User: How can a small helical binder cover a surface where oily patches lie among charged side chains? The target is a NIPSNAP domain-containing protein from Sinomonas, and the binder has 87 residues.

Target: MYRLRAVCIVQYGKFREFAGLAKRISDVCEAKGWAKPRLLVPTAGANNEAVLEFEYPDLATLEAENRSQMTDPEFMGPYRESAAYIYPQTARTEIYEDAFDIA

Starting binder: HRPSPGDDAADRERIERKAGELARIMLRNYLAEQIYFPPNDLGNLSDAKKAEIVRRLARAFRAALAARGHVSYERIERIIDEAIAEN

In silico complex, binder last:
């Protein structure tokens, strides 16, 4: 199981606007048959951090869907709009693999 | 789940494929993130420069996967930024 995490710091007071765009991204993913993200926020952690996490069965699926998303105007629209609600240069992408398989 | 004869060759092929996939994902998302914040010029990279960056990232990921390690985000940034600066 692979996970892509889009991590950013949301501007103070702009979480509702950011979350609305994350929901639009989720709705696009559902409509296109792509993995739907989860929006994670810290209960204890970095102030104003937000994580949009996508889960995939394998890395090839992650790569193919990521490539398709970055060329799709319906996905890229809300993606670009979210830049108005985060702090500059805080966006980063991280890839995780689950440490153990369940047999 | 037990290894079979030839697992070393299959492991190398799997590592090569994963390294290429990781390299492409990381460069694609890094460039998208940079386009958020003009006036950076990362959107003007040639296809040849992008391919070179992918090869460098894949080399780093290949070595890390073979050692059961990882490539830090800071190192990914450094590889990309150094390759861009060479022009």
């Amino acid at each position: 199981m692979y996970r892509l995490r889009a991590v950013c710091i949301v501007q103070y007071g702009k979480f509702r606007e950011f979350a609305g765009l994350a929901k639009r991204i989720s709705d696009v993913c559902e409509a296109k048959g792509w993995a739907k993200p989860r929006l994670l926020v810290p209960t204890a952690g970095a102030n104003n951090e937000a994580v949009l996490e996508f889960e995939y069965p394998d890395l090839a699926t992650l790569e193919a869907e990521n490539r398709s998303q970055m060329t799709d105007p319906e996905f890229m629209g809300p993606y670009r709009e979210s830049a108005a609600y985060i702090y500059p240069q805080t966006a980063r992408t991280e890839i995780y693999e689950d440490a153990f398989d369940i047999a | 789940h037990r290894p079979s004869p030839g697992d070393d060759a299959a492991d190398r092929e799997r590592i090569e494929r994963k390294a290429g996939e990781l390299a492409r994902i990381m460069l694609r998302n890094y460039l998208a993130e940079q386009i958020y914040f003009p006036p950076n010029d990362l959107g003007n990279l040639s296809d040849a420069k992008k391919a070179e960056i992918v090869r460098r990232l894949a080399r780093a990921f290949r070595a890390a996967l073979a050692a059961r390690g990882h490539v830090s985000y800071e190192r990914i940034e450094r590889i990309i930024d150094e390759a861009i600066a060479e022009n």

Advisor: It has to bury nonpolar surface while leaving polar groups with partners or water. The binder lays helix 1 across the target's helices and strands, with some contact from helix 3. Every structure and binding effect here is inferred by computation, and none is measured.

User: The first round is K18V, in helix 1. The binder's lysine hydrogen-bonds to target Y2 and rests against L59. What happens?

Advisor: Predicted affinity falls. Valine keeps the L59 contact but has no polar tip for Y2, which probably explains the loss.

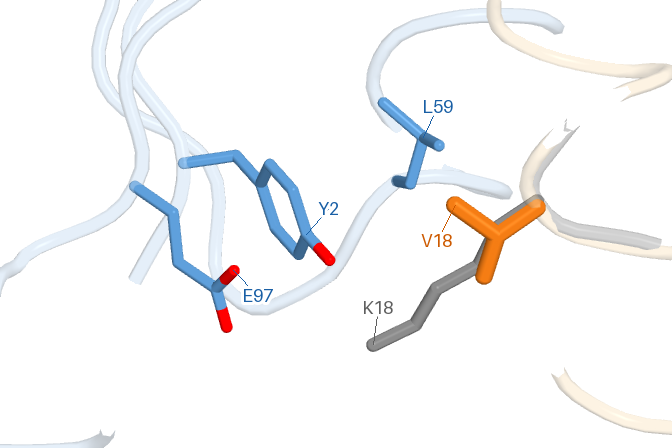
K18V beside target Y2, L59 and E97, with the old side chain gray, the new one orange and target residues blue. Only one of the repeated predictions is pictured each time, with dashes for its possible hydrogen bonds; the description keeps to bonds found in a majority of the models.

User: What about Y73L in helix 3, where the tyrosine lies against target R92?

Advisor: It ranks better and becomes the running best. Leucine touches target R92 and E94, perhaps fitting their carbon stems more easily in this design.

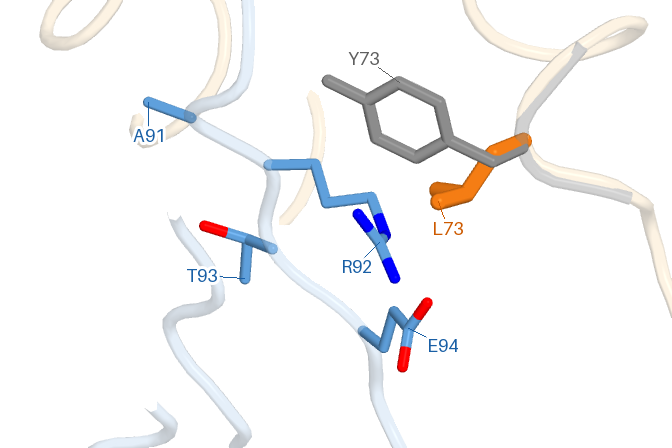
Y73L with target A91, R92, T93 and E94.

User: Next is R24K/I25V/F37K, along helix 1. R24 forms a salt bridge with target E63, I25 meets L62, E63 and I95, and F37 touches P88.

Advisor: The set is predicted to be tolerated, without gain, so it is not kept. K24 touches E63 without the bridge, V25 keeps isoleucine's partners, and K37 reaches P88 and Q89. Small losses and gains may cancel.

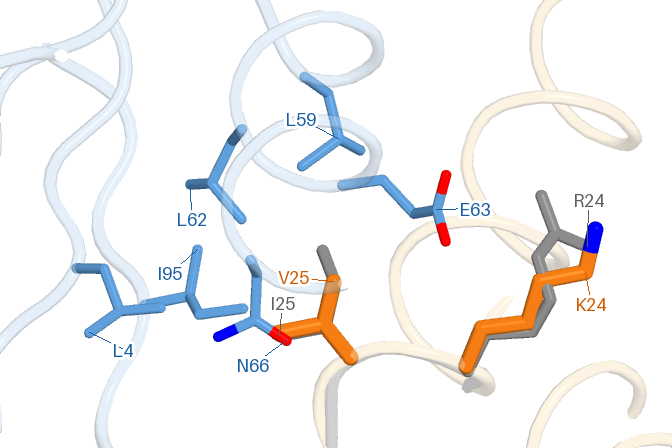
I25V and R24K near target L62, E63 and I95.

User: And R24Y/N29E/A32L? In helix 1, R24 pairs with target E63, N29 hydrogen-bonds to N66, and A32 sits against M70 and Y79.

Advisor: This comes out behind in the prediction. Y24 only grazes E63, though E29 hydrogen-bonds to N66 and T93, and L32 adds M76. The bridge was dispensable in the previous round, so losing the positive charge or burying an acid may matter more.

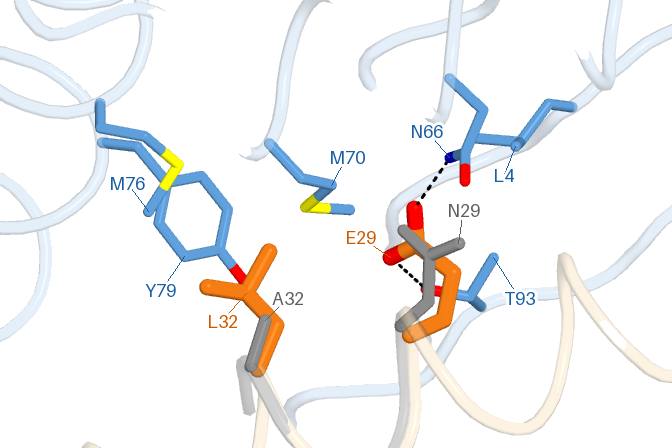
N29E and A32L among target N66, M70, M76, Y79 and T93.

User: How does E21R/E33I/P38N do? In helix 1, E21 lies against target L59, A60 and E63. E33 touches A91 and R92 and hydrogen-bonds to T93, while P38 has no steady partner.

Advisor: Predicted affinity rises, and all three changes carry forward. R21 forms a salt bridge with E63, where one acid had faced another. I33 gives up the hydrogen bonds but still covers A91 and R92, and N38 brushes P88 and Q89. The binder's K18 also gains a bridge to E97, while its R28 loses one to E63. Better charge matching is plausible, but no single change can take the credit.

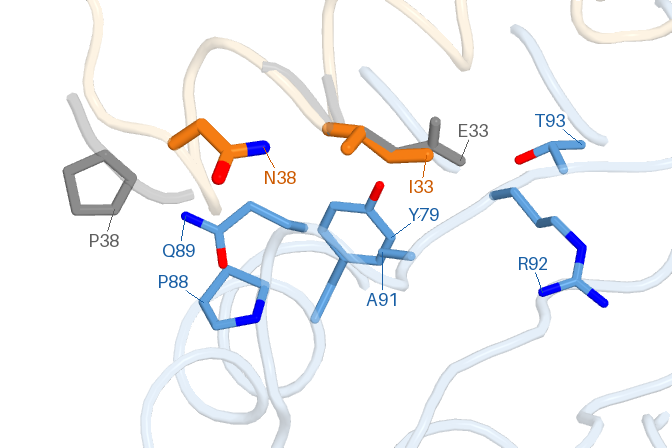
E33I and P38N near target P88, Q89, A91, R92 and T93.

User: Now F37L/L73Y/I76V. F37 touches target Y79, A83, I86, P88 and A91, L73 touches R92, and I76 in helix 3 has no lasting contact.

Advisor: It ranks about the same, and the running best stays. L37 keeps only Y79 and A83, Y73 touches R92 and T93, and V76 remains out of contact. The ring's wider reach at 37 may be worth little.

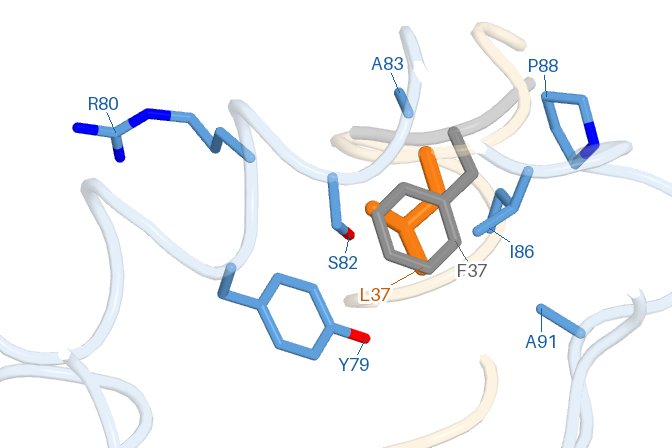
F37L with target Y79, A83, I86, P88 and A91.

User: What of I25V/Y36R/F37Y? I25 nestles among target L59, L62, E63 and I95. Late in helix 1, Y36 lies on M76 and R80, and F37 spans the patch from Y79 to A91.

Advisor: These are predicted to destabilize the complex. V25 loses L59, and Y37 loses Y79 and A91. R36 hydrogen-bonds to the backbone of Y79 but leaves M76 and brings a positive charge beside R80. Since valine at 25 appeared in a tolerated set, the other two changes are likelier suspects.

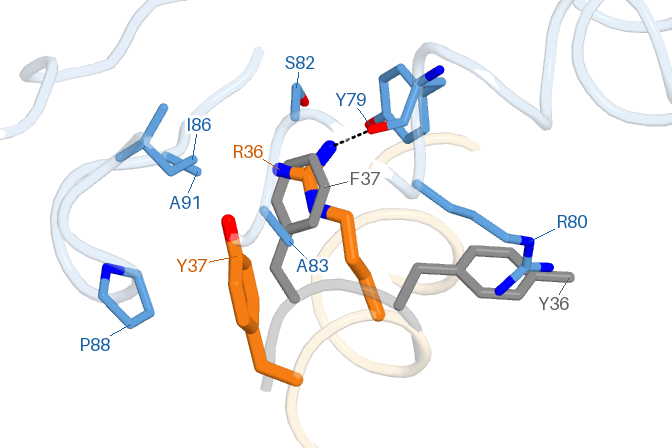
F37Y and Y36R near target Y79, R80, A83 and P88.

User: Then I25F/M26Q/F37V? I25 and F37 occupy those same patches, and M26 in helix 1 touches target I95.

Advisor: It ranks far worse. The prediction settles on no reliable arrangement, so there are no new contacts to read. A ring might crowd the space at 25, and glutamine may suit oily I95 poorly, but both ideas are guesses.

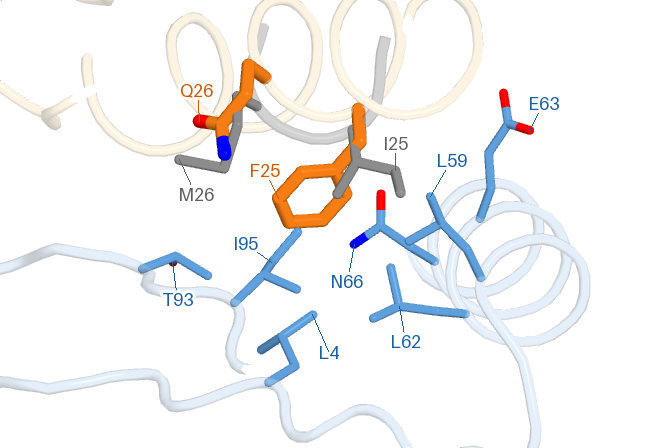
I25F and M26Q with target L59, L62, T93 and I95.

User: And R21Y/I25N/M26I? R21 bridges to target E63, I25 sits among L59, L62 and I95, and M26 meets I95.

Advisor: Predicted affinity falls sharply. Y21 keeps its neighbours but loses the bridge, and I26 still touches I95. N25 hydrogen-bonds to N66 but loses L59 and E63. An amide against L62 and I95 probably sheds water at a cost that this bond cannot repay, though its effect is not isolated.

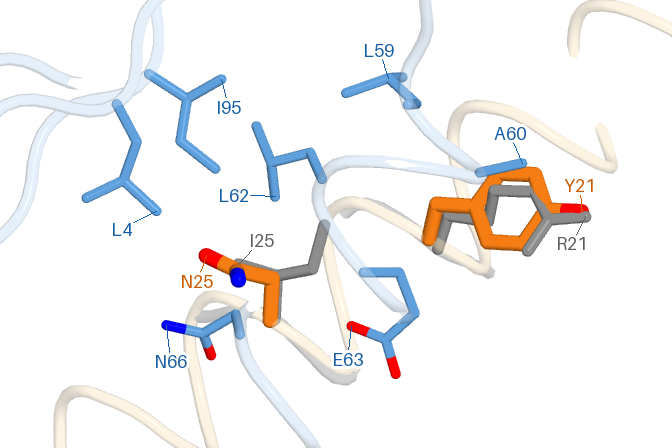
I25N and R21Y near target L59, L62, E63, N66 and I95.

User: What does F37L do alone, given the ring's contacts with target Y79, A83, I86, P88 and A91?

Advisor: The ranking hardly moves, and the change is not kept. Leucine again touches just Y79 and A83, which suggests that the ring's other contacts add little.

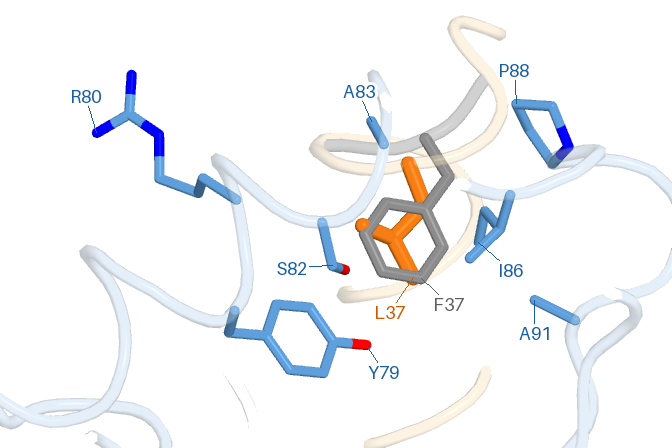
F37L beside target Y79, A83, I86 and P88.

User: Consider K18R/L22M/R28E, all in helix 1. K18 bonds to target Y2 and E97, L22 covers L59 and I95, and R28 lies along N66, R67 and M70, close to R67's like charge.

Advisor: The combination is predicted to be damaging. R18 keeps both polar links, but M22 loses I95 and E28 makes no steady contact. Reversing the charge yields no bridge to R67, and the lost packing at 22 and 28 is the likely cost.

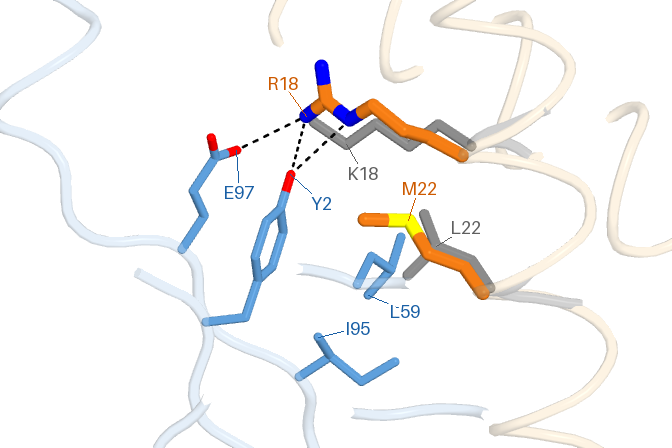
K18R and L22M with target Y2, L59, I95 and E97.

User: How about N44G, at a binder loop position with no steady target contact?

Advisor: Predicted affinity is essentially unchanged, so N44 stays. Glycine also makes no steady contact, as expected away from the interface.

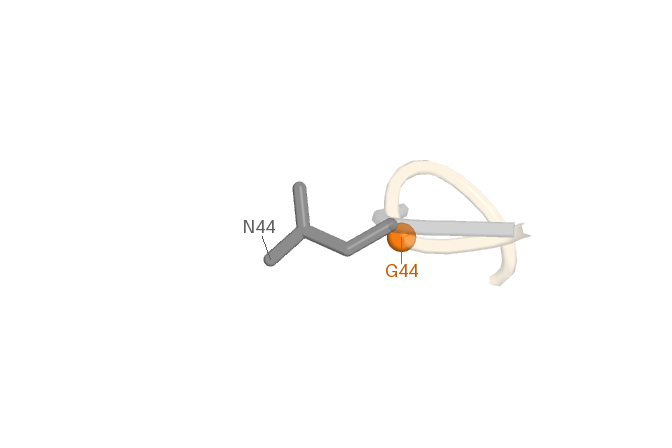
N44G, with no target residue near enough to draw.

User: Next, F37L/P39G/L73Y. F37 covers the target patch around Y79 and A83, P39 sits in a loop without a steady partner, and L73 touches R92.

Advisor: This comes out ahead in the prediction and is the new running best. L37 touches Y79 and A83, Y73 meets R92 and T93, and the binder's M26 regains T93. G39 finds no partner. The same changes at 37 and 73 gave no gain alongside I76V, so a looser loop may help, but the contacts don't explain the result. Tyrosine's return also suggests that leucine's earlier advantage depends on context.

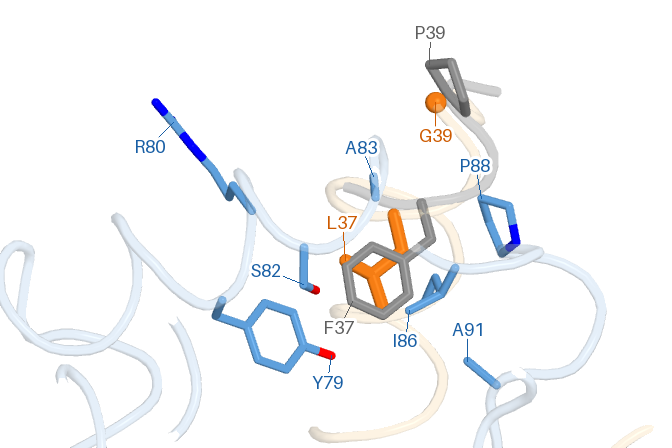
F37L and P39G near target Y79, A83 and P88.

User: And M26L, where the methionine now touches target T93 and I95?

Advisor: It is predicted to be tolerated but no better, so M26 remains. Leucine keeps only I95, apparently enough for this position.

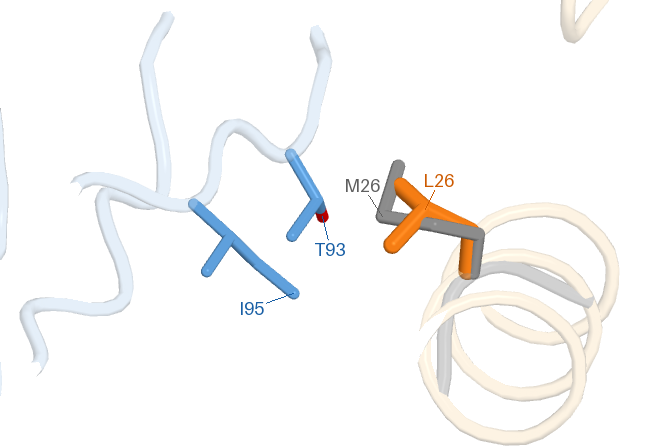
M26L with target T93 and I95.

User: What about A9P, early in helix 1 and without steady target contact?

Advisor: It ranks level with the running best and is not adopted. P9 has no partner either. Proline disrupts helices, but this one is probably too far from the binding stretch to matter.

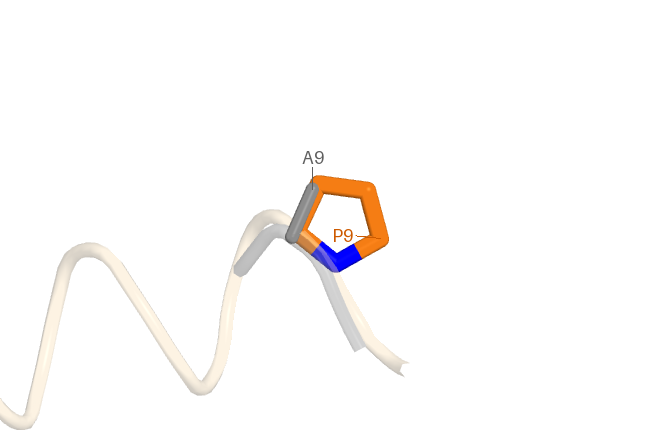
A9P, with no target residue close enough to show.

User: How does R21N/Y36D/Y73E fare? R21 bridges to target E63, Y36 covers M76, Y79 and R80, and Y73 lies on R92 and T93.

Advisor: It is predicted to destabilize the complex greatly. N21 loses the bridge and A60, and E73 has no steady contact. D36 keeps tyrosine's neighbours and gains a salt bridge to R80, yet the set still suffers. Trading two broad rings for acids probably sacrifices too much nonpolar burial.

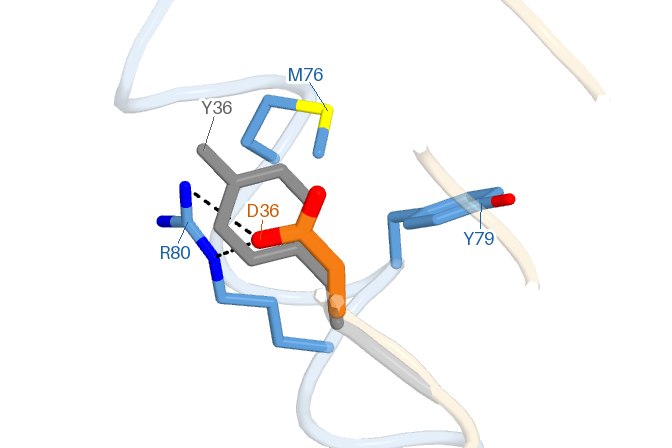
D36, from the change Y36D, with target M76, Y79 and R80.

User: And K18Q/R21Q/Y73I? K18 bonds to target Y2 and E97, R21 pairs with E63, and Y73 touches R92 and T93.

Advisor: Predicted affinity holds about steady, and the running best stands. Q18 keeps the hydrogen bond to Y2, Q21 touches L59 and E63, and I73 shifts to E94. The salt bridges at 18 and 21 both disappear, so neither seems essential. That supports the missing Y2 bond as valine's problem at 18.

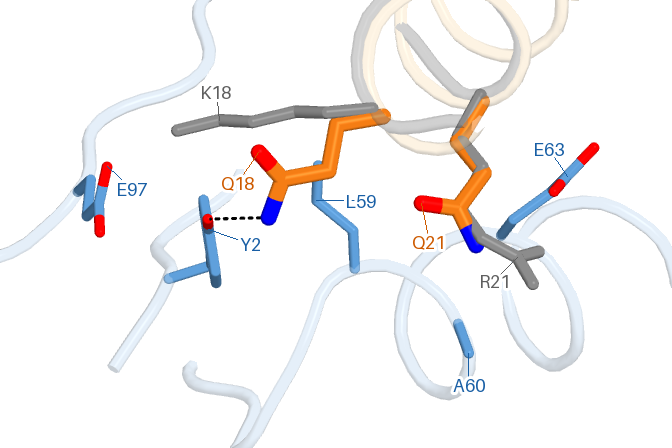
R21Q and K18Q near target Y2, L59, E63 and E97.

User: Which design is best overall, and what does this target want?

Advisor: The best carries E21R/E33I/F37L/P38N/P39G, with Y73 restored. It ranks far better than the start, and its predicted interface is confident.

Final binder: HRPSPGDDAADRERIERKAGRLARIMLRNYLAIQIYLNGNDLGNLSDAKKAEIVRRLARAFRAALAARGHVSYERIERIIDEAIAEN

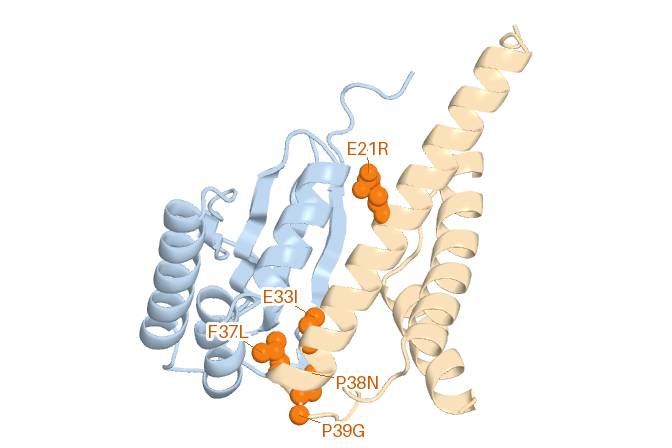
The whole final complex, with the target pale blue, the binder pale orange and side chains that differ from the start as orange spheres.

The predictions favor an aliphatic centre on helix 1, with binder L22, I25 and methionine or leucine at 26 covering target L59, L62 and I95. Further along, they favor I33 on target A91 and R92, tyrosine at 36 over M76, Y79 and R80, and leucine or phenylalanine at 37. Binder position 73 accepts tyrosine, leucine or isoleucine, depending on context.

Around that centre, the favored designs have a long hydrogen-bonding side chain at 18 for target Y2, arginine or glutamine at 21 beside E63, and a positive residue at 24. Binder R28 lies along target M70, N29 bonds to N66, and N38 bonds to the backbone of P88 and Q89, next to the flexible G39.

The predictions disfavor valine at 18. With less certainty, since these changes came in groups, they also argue against an amide or ring at 25, a charge at 36, and acids at 28, 29 or 73.